# Reshaping a minibinder against HypA

A tyrosine sits on one helix of our target, with hydrophobic neighbours around it and a strand edge nearby. The target is the hydrogenase maturation factor HypA from Ktedonobacterales, and our binder has 90 residues. Every structure and outcome here is a computational prediction, with no assay behind it.

Target sequence: MQGIVHTILASAQQAGAVRVTNVQLELGVSGHFTEEAVRQYFQILTEHTAIEGATLTLSWLPAAYQCLSCQRRFESTSSAATCPQCGDVALEISHQDECSIRAIDVVLPDQ

Starting binder: NPPPRRTRTLPVRFEGFDIEIEVTVQEPVIRRNGNRARIEINARFRARSPRGLSPPIAPAILAVMLGYDLDEVSEEELRRLLEERYRRAQ

In silico complex, binder last:
């Protein structure tokens, strides 16, 4: 069984890495997690692994919104999106329930 | 042609919900520069959930994505750990 941390460790080990220095994740979890919460979970789950102390680069998948006043559709990575045309409240009409491990940066043994 | 992608579905039970997590992987690409390297993994984890469902799906997805194996950690212990950290981050 594999998760994100195990996948990262397996990839680092396959490359012969001695440390992981950066992890790049892409997240589409709408509304339930703050960036701070994700970073705290990452720190806890990577403690005592080759990933411990690595920086976490987060990017967010945009969601689609529709303005309640002018009905225009737009994309935003903000959970509290306002319409760029009229400034009124917009309703989320689609969201992403996904996460991707895009890449990791590692240190290899010196040659 | 792009590298082949392999997809499998992981069924997860969390707080009485049946959740499907679709996992898509491909061959990693390694770009080395001296004693450093960037490994492009591009592994994707996608949950299937009804629109508007509440927090239990998001914590379960995050736990799986962050490396917990739900078979090795009880659902109750995982929920408590995630809720404690989630509340603190609010």
């Amino acid at each position: 069984m594999q998760g994100i941390v195990h996948t990262i460790l397996a990839s680092a080990q396959q490359a012969g890495a001695v440390r992981v220095t950066n992890v790049q994740l892409e997240l589409g979890v709408s509304g339930h997690f703050t960036e701070e919460a994700v970073r705290q979970y990452f720190q806890i789950l990577t403690e005592h692994t080759a990933i411990e102390g690595a920086t976490l680069t987060l990017s967010w998948l945009p969601a689609a919104y529709q303005c309640l006043s002018c009905q225009r559709r737009f994309e935003s990575t903000s959970s509290a999106a306002t319409c760029p045309q009229c400034g009124d409240v917009a309703l989320e009409i689609s969201h992403q329930d996904e996460c991707s491990i895009r890449a990791i940066d590692v240190v290899l043994p010196d040659q | 042609n792009p590298p082949p992608r392999r997809t499998r579905t992981l069924p997860v039970r969390f707080e009485g919900f049946d959740i499907e997590i679709e996992v898509t992987v491909q061959e990693p690409v390694i770009r080395r520069n001296g004693n450093r390297a960037r490994i492009e993994i591009n592994a994707r984890f996608r949950a299937r959930s009804p629109r508007g469902l509440s927090p239990p799906i998001a914590p379960a997805i995050l736990a799986v994505m962050l490396g917990y194996d739900l078979d090795e950690v009880s659902e109750e212990e995982l929920r408590r750990l995630l809720e404690e950290r989630y509340r603190r981050a609010q």

That tyrosine is target Y41. The binder's helices cover it and target F33, while binder strands 4 and 5 pair with the target's backbone between D97 and V106. Each mutant is built on the best design so far, which we call the working design.

## N42E and R51K

Binder N42, in strand 5, makes backbone hydrogen bonds with target I101 and R102; loop residue R51 has no steady contact. This mutant shows far poorer predicted binding, and we drop it. K51 stays out of contact, while E42 loses those bonds, so disturbed strand pairing is a plausible cause.

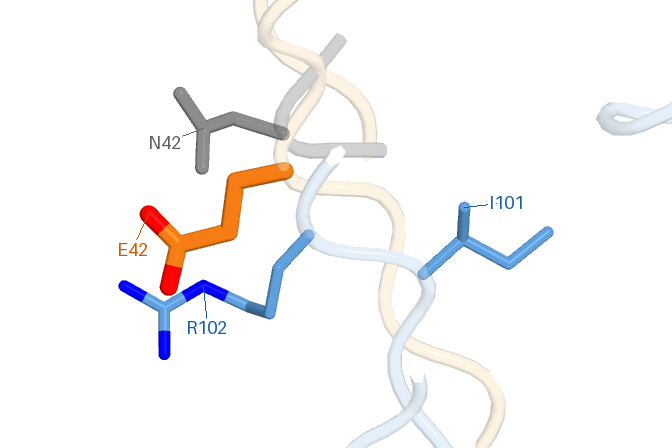
N42E beside target I101 and R102, with the old side chain gray, the new one orange and target residues blue. These views use one predicted model apiece and draw its polar contacts as dashes; the discussion ignores those that don't recur across predictions.

## A37M and N42K

Binder A37, in strand 4, pairs with target V106 and touches L108; N42 pairs with I101 and R102. Predicted affinity is severely compromised, so neither replacement stays. M37 adds contact with target A15, but K42 loses its backbone bonds. Pairing is again a suspect, though we cannot separate the two changes.

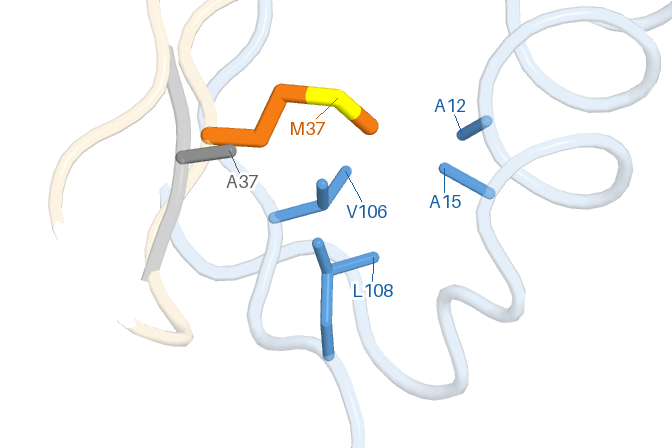
A37M with target A12, A15, V106 and L108.

## G52P

Binder G52 lies in a loop with no steady target contact. The prediction is an improvement, and this mutant becomes the working design. P52 makes no steady contact either, but binder L62 now reaches target A37 and V38, and binder A63 reaches Y41. Proline may stiffen the loop and help seat the following helix.

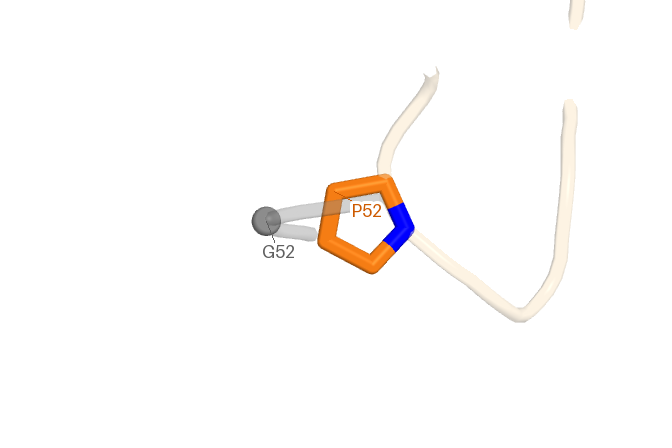
G52P, with no target residue close enough to draw.

## A43I and A63W

Binder A43, in strand 5, pairs with target I101, and A63, in helix 1, touches Y41. With these replacements, the binder is predicted to bind less strongly, and we discard both. I43 adds packing against target T7 and I101, and W63 reaches I44 and L45. Binder N42 loses an extra hydrogen bond to R102, so the bulk may displace neighbours.

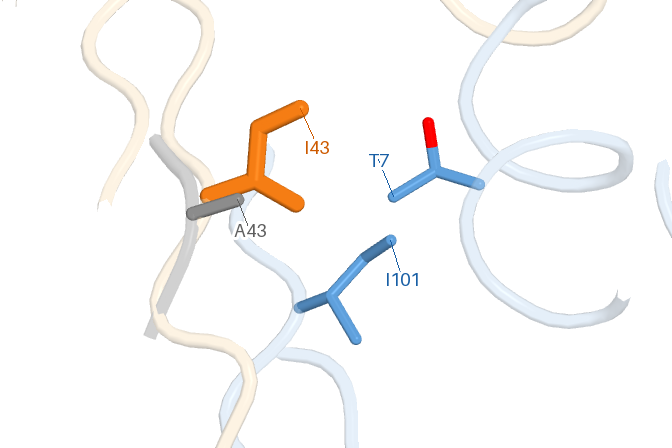
A43I with target T7 and I101.

## I39L and A43Q

Binder I39, in strand 4, pairs with target I104 and packs against S11, I104 and V106; A43 pairs with I101. This mutant seems, in the model, to bind less strongly than the working design, which stands. L39 trades target V106 for A15, and Q43 hydrogen-bonds to T7. These contacts do not explain the decline.

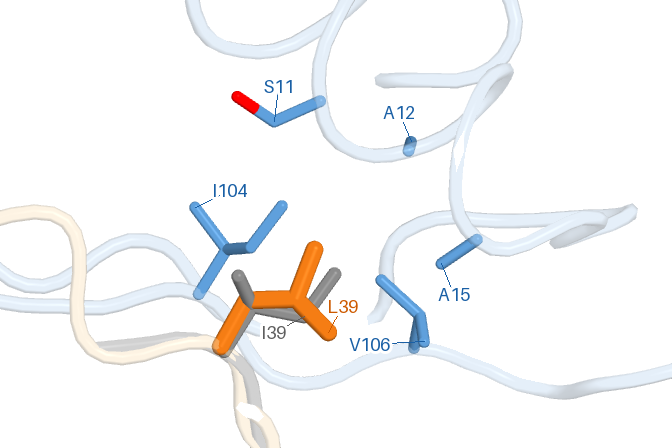
I39L among target S11, A12, A15, I104 and V106.

## I61R and R88T

Binder I61, in helix 1, grazes target F33, while R88, in helix 2, touches I44 and forms a salt bridge with E47. Predicted binding is much poorer, so we leave both behind. R61 finds a salt bridge with target D97, but T88 loses contact. Removing helix 2's anchor could be costly, as could placing a charge near F33.

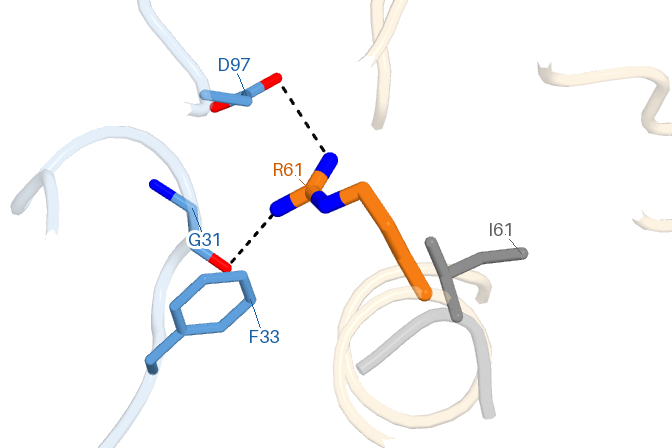
I61R near target G31, F33 and D97.

## N42H

In the working design, binder N42 pairs with target I101 and R102 and makes an additional hydrogen bond to R102. Computed affinity is essentially unaltered, and we keep asparagine. H42 retains the backbone pairing without the extra bond, suggesting that this bond is dispensable.

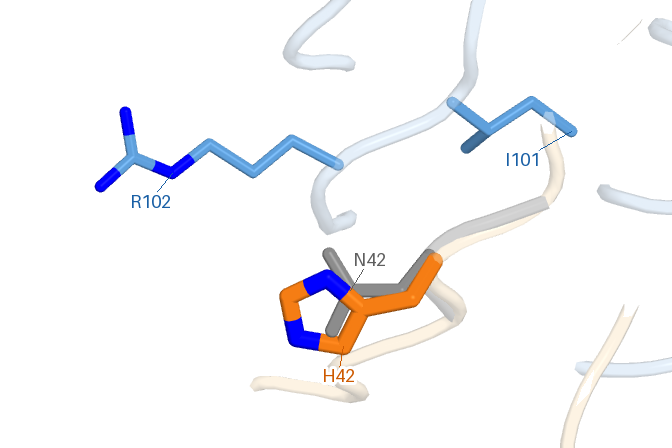
N42H beside target I101 and R102.

## L66N and L81A

Binder L66, in helix 1, bonds to the backbone of target I4 and V5 and packs against I4 and Y41; L81, in helix 2, brushes Y41 and L45. The model gives a steep decline, and neither replacement stays. The binder shifts, with N66 touching only target L45 and A81 out of contact. Removing two leucines probably undermines the hydrophobic packing around Y41.

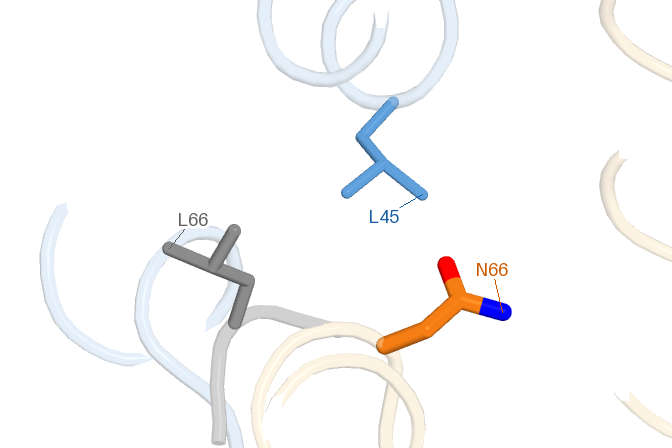
L66N near target L45, with the old binder superimposed on the new pose.

## A43E

Binder A43 meets the target only through its backbone bond to I101. Carrying glutamate, the binder is predicted to bind about as strongly, so alanine remains. E43 keeps the pairing and hydrogen-bonds to target T7, an added contact with no evident payoff.

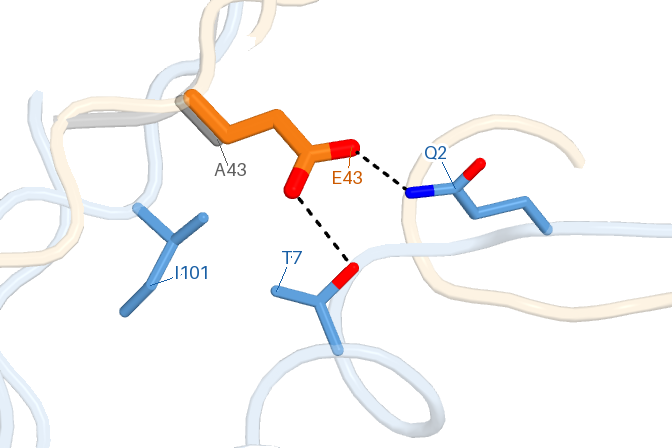
A43E with target Q2, T7 and I101.

## M65T and Y68L

Binder M65, in helix 1, bonds to the backbone of target I4 and touches F33; loop residue Y68 skims Q2 and G3. This mutant appears weaker than the working design in the prediction, and we set it aside. T65 keeps the backbone bond but packs against target I4 instead of F33, while L68 reaches L45. Losing methionine's reach may contribute.

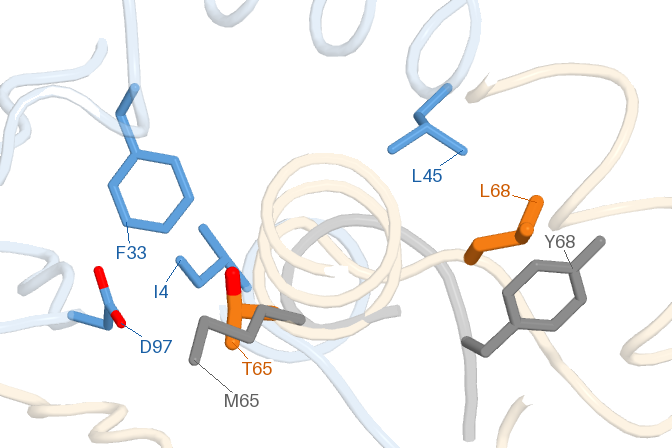
M65T and Y68L with target I4, F33, L45 and D97.

## N42D and R85L

Binder N42 bonds to target I101 and R102, while R85, in helix 2, hydrogen-bonds to Q40 and packs against Q40 and Y41. The mutant shows poorer predicted binding and goes no further. D42 keeps its pairing and gains a salt bridge with target R102, whereas L85 retains only Y41. The lost Q40 contact is one possible cause.

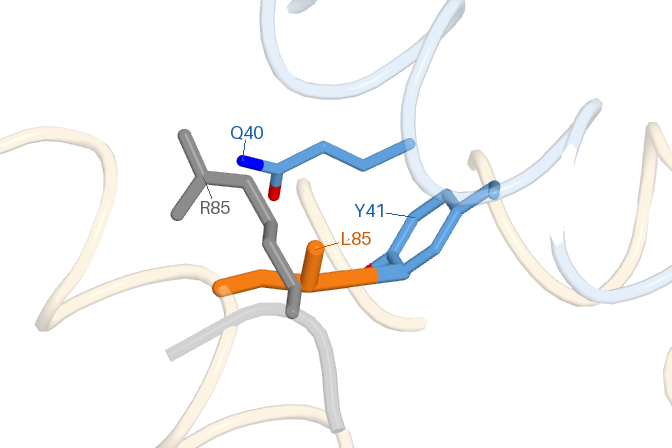
R85L near target Q40 and Y41, with the old binder superimposed on the new pose.

## E40G and L62A

Binder E40, in strand 4, lightly contacts target R102 and A103; L62, in helix 1, nestles among F33, A37, V38 and Y41. Modelled affinity is compromised, and we drop the pair. G40 stays peripheral, and A62 reaches only target Y41. Alanine probably underfills this hydrophobic patch, although glycine may also loosen the strand.

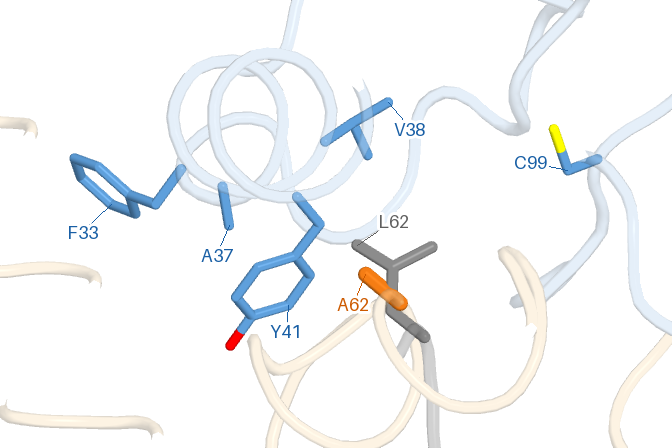
L62A among target F33, A37, V38, Y41 and C99.

## A43D

We return to binder A43 and its backbone bond with target I101. The prediction is a decline from the working design, so alanine stays. D43 keeps the pairing but lacks glutamate's bond to target T7, and binder R85 loses Q40. Aspartate's short, charged side chain and poor fit to strands may explain the difference.

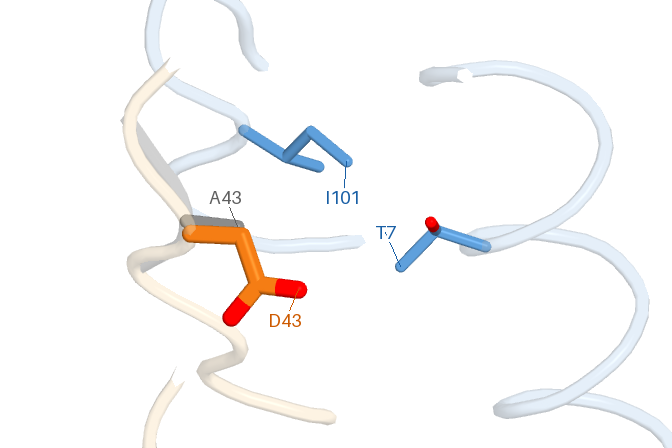
A43D beside target T7 and I101.

## A43G and L66F

Binder A43 pairs with target I101, while L66 bonds to I4 and V5 and packs against I4 and Y41. With both replaced, the binder is expected to bind less strongly, and we keep neither. G43 still pairs. F66 reaches deep toward target L25, V38, F42 and C99 but gives up Y41 and the backbone bond to I4. The ring may crowd this pocket, or glycine may weaken the strand.

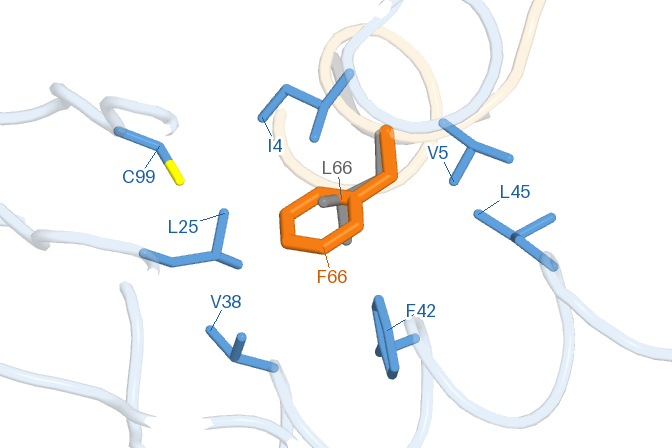
L66F among target I4, V5, L25, V38, F42, L45 and C99.

## L62N

Binder L62 packs against target F33, A37, V38 and Y41. By the calculation, this mutant seems to bind less strongly, so leucine stays. N62 hydrogen-bonds to the backbone of target H32 but keeps only F33 of its former partners. Like the alanine mutant, it suggests that this patch needs a substantial nonpolar side chain.

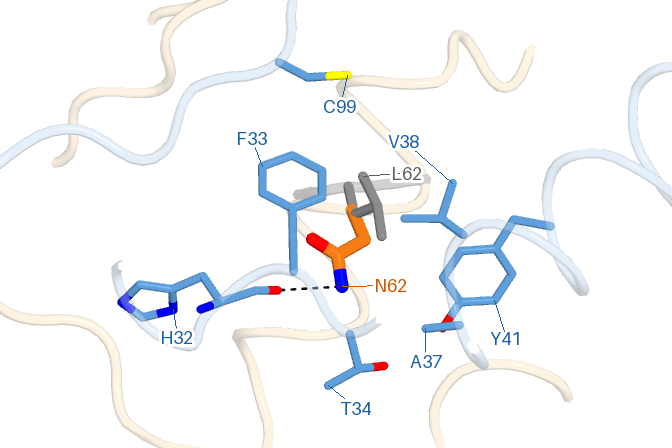
L62N with target H32, F33, A37, V38 and Y41.

## N42L

Binder N42, we recall, hydrogen-bonds to target I101 and R102. The leucine mutant shows poorer predicted binding and is dropped. L42 loses the backbone bonds, as glutamate and lysine did, whereas histidine and aspartate keep them. The side chain apparently influences whether the strands pair.

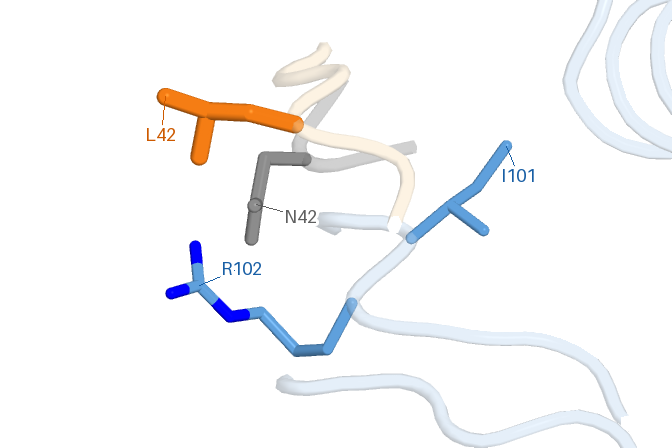
N42L beside target I101 and R102.

## R44K and L53R

Binder R44, in strand 5, rests against target E98, while loop residue L53 touches D97 and bonds through its backbone to H32. Predicted affinity falls, and both replacements are discarded. K44 keeps its contact, but R53 loses both partners, making the loop change the likelier cause.

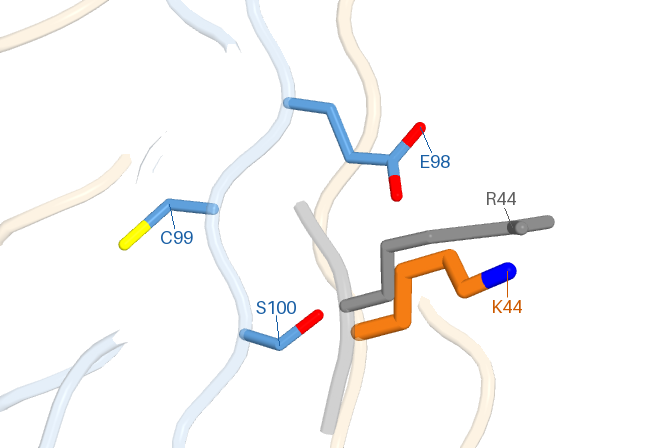
R44K with target E98, C99 and S100.

## G67L

Binder G67, in helix 1, just brushes target L45. The model reports a decline from the working design, and glycine stays. L67 packs against target L45, but binder L62 loses target A37 and binder A63 loses Y41. The added bulk may nudge the helix out of its seat.

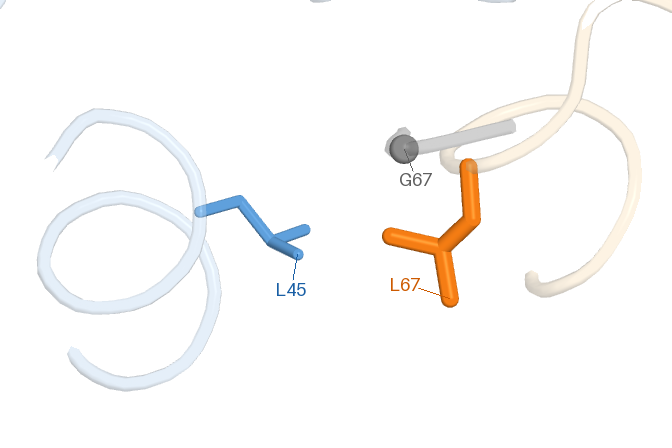
G67L beside target L45.

## R38F and I39V

In strand 4, binder R38 hydrogen-bonds to target Q24, touches A103 and forms a salt bridge with D105. I39 pairs with I104 and packs against S11, I104 and V106. With these replacements, the binder is predicted to bind more strongly, and this becomes the working design.

F38 keeps only target A103 and V39 only I104, with pairing intact, while binder P28 and I30 gain contact with target Q14. Both new residues suit strands, and the smaller valine may let neighbours settle closer, but we cannot credit either alone.

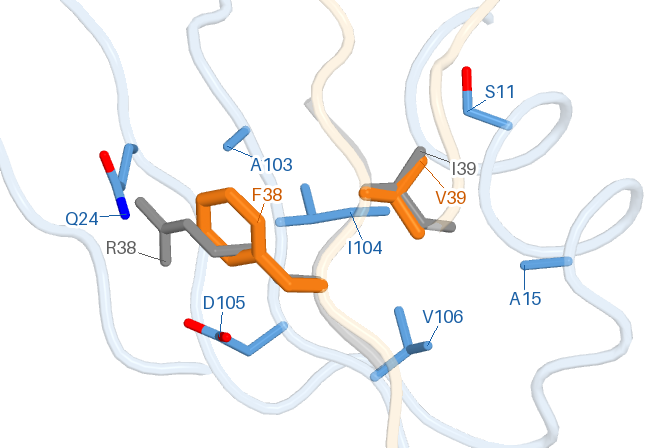
R38F and I39V with target S11, A15, Q24, A103, I104, D105 and V106.

## What this target wants

Our best design carries G52P, R38F and I39V. Its predicted binding is far better than the starting binder's, and its modelled interface is confident.

Final binder: NPPPRRTRTLPVRFEGFDIEIEVTVQEPVIRRNGNRAFVEINARFRARSPRPLSPPIAPAILAVMLGYDLDEVSEEELRRLLEERYRRAQ

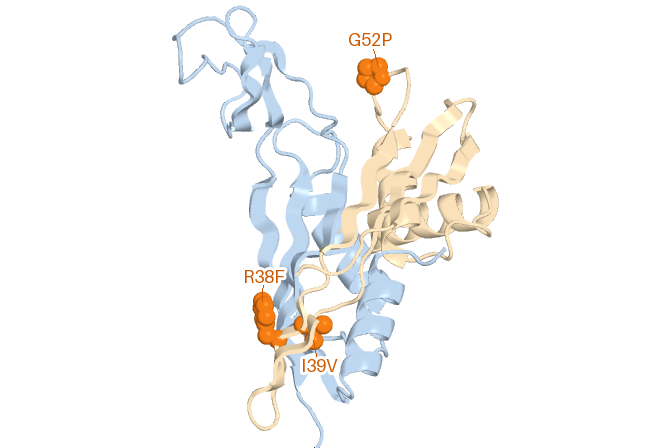
The final complex, with the target pale blue, the binder pale orange and side chains that differ from the start as orange spheres.

The predictions favor sustained backbone pairing with the target's strand edge, through binder positions 37, 39, 41 to 43, 45 and 47. They favor phenylalanine and valine together at 38 and 39, asparagine or histidine at 42, and alanine or glutamate at 43.

Around target F33 and Y41, they favor leucines at binder 62 and 66, small residues at 63 and 67, and proline at 52 in the preceding loop. Binder L53, M65, R85 and R88 look worth keeping too, although each is tested only alongside another replacement.

They disfavor side chains at binder 42 that disrupt pairing, aspartate at 43, a small or polar residue at 62, and bulk at 67. On this target, an extra contact earns little in the model when the strand pairing or helix packing suffers.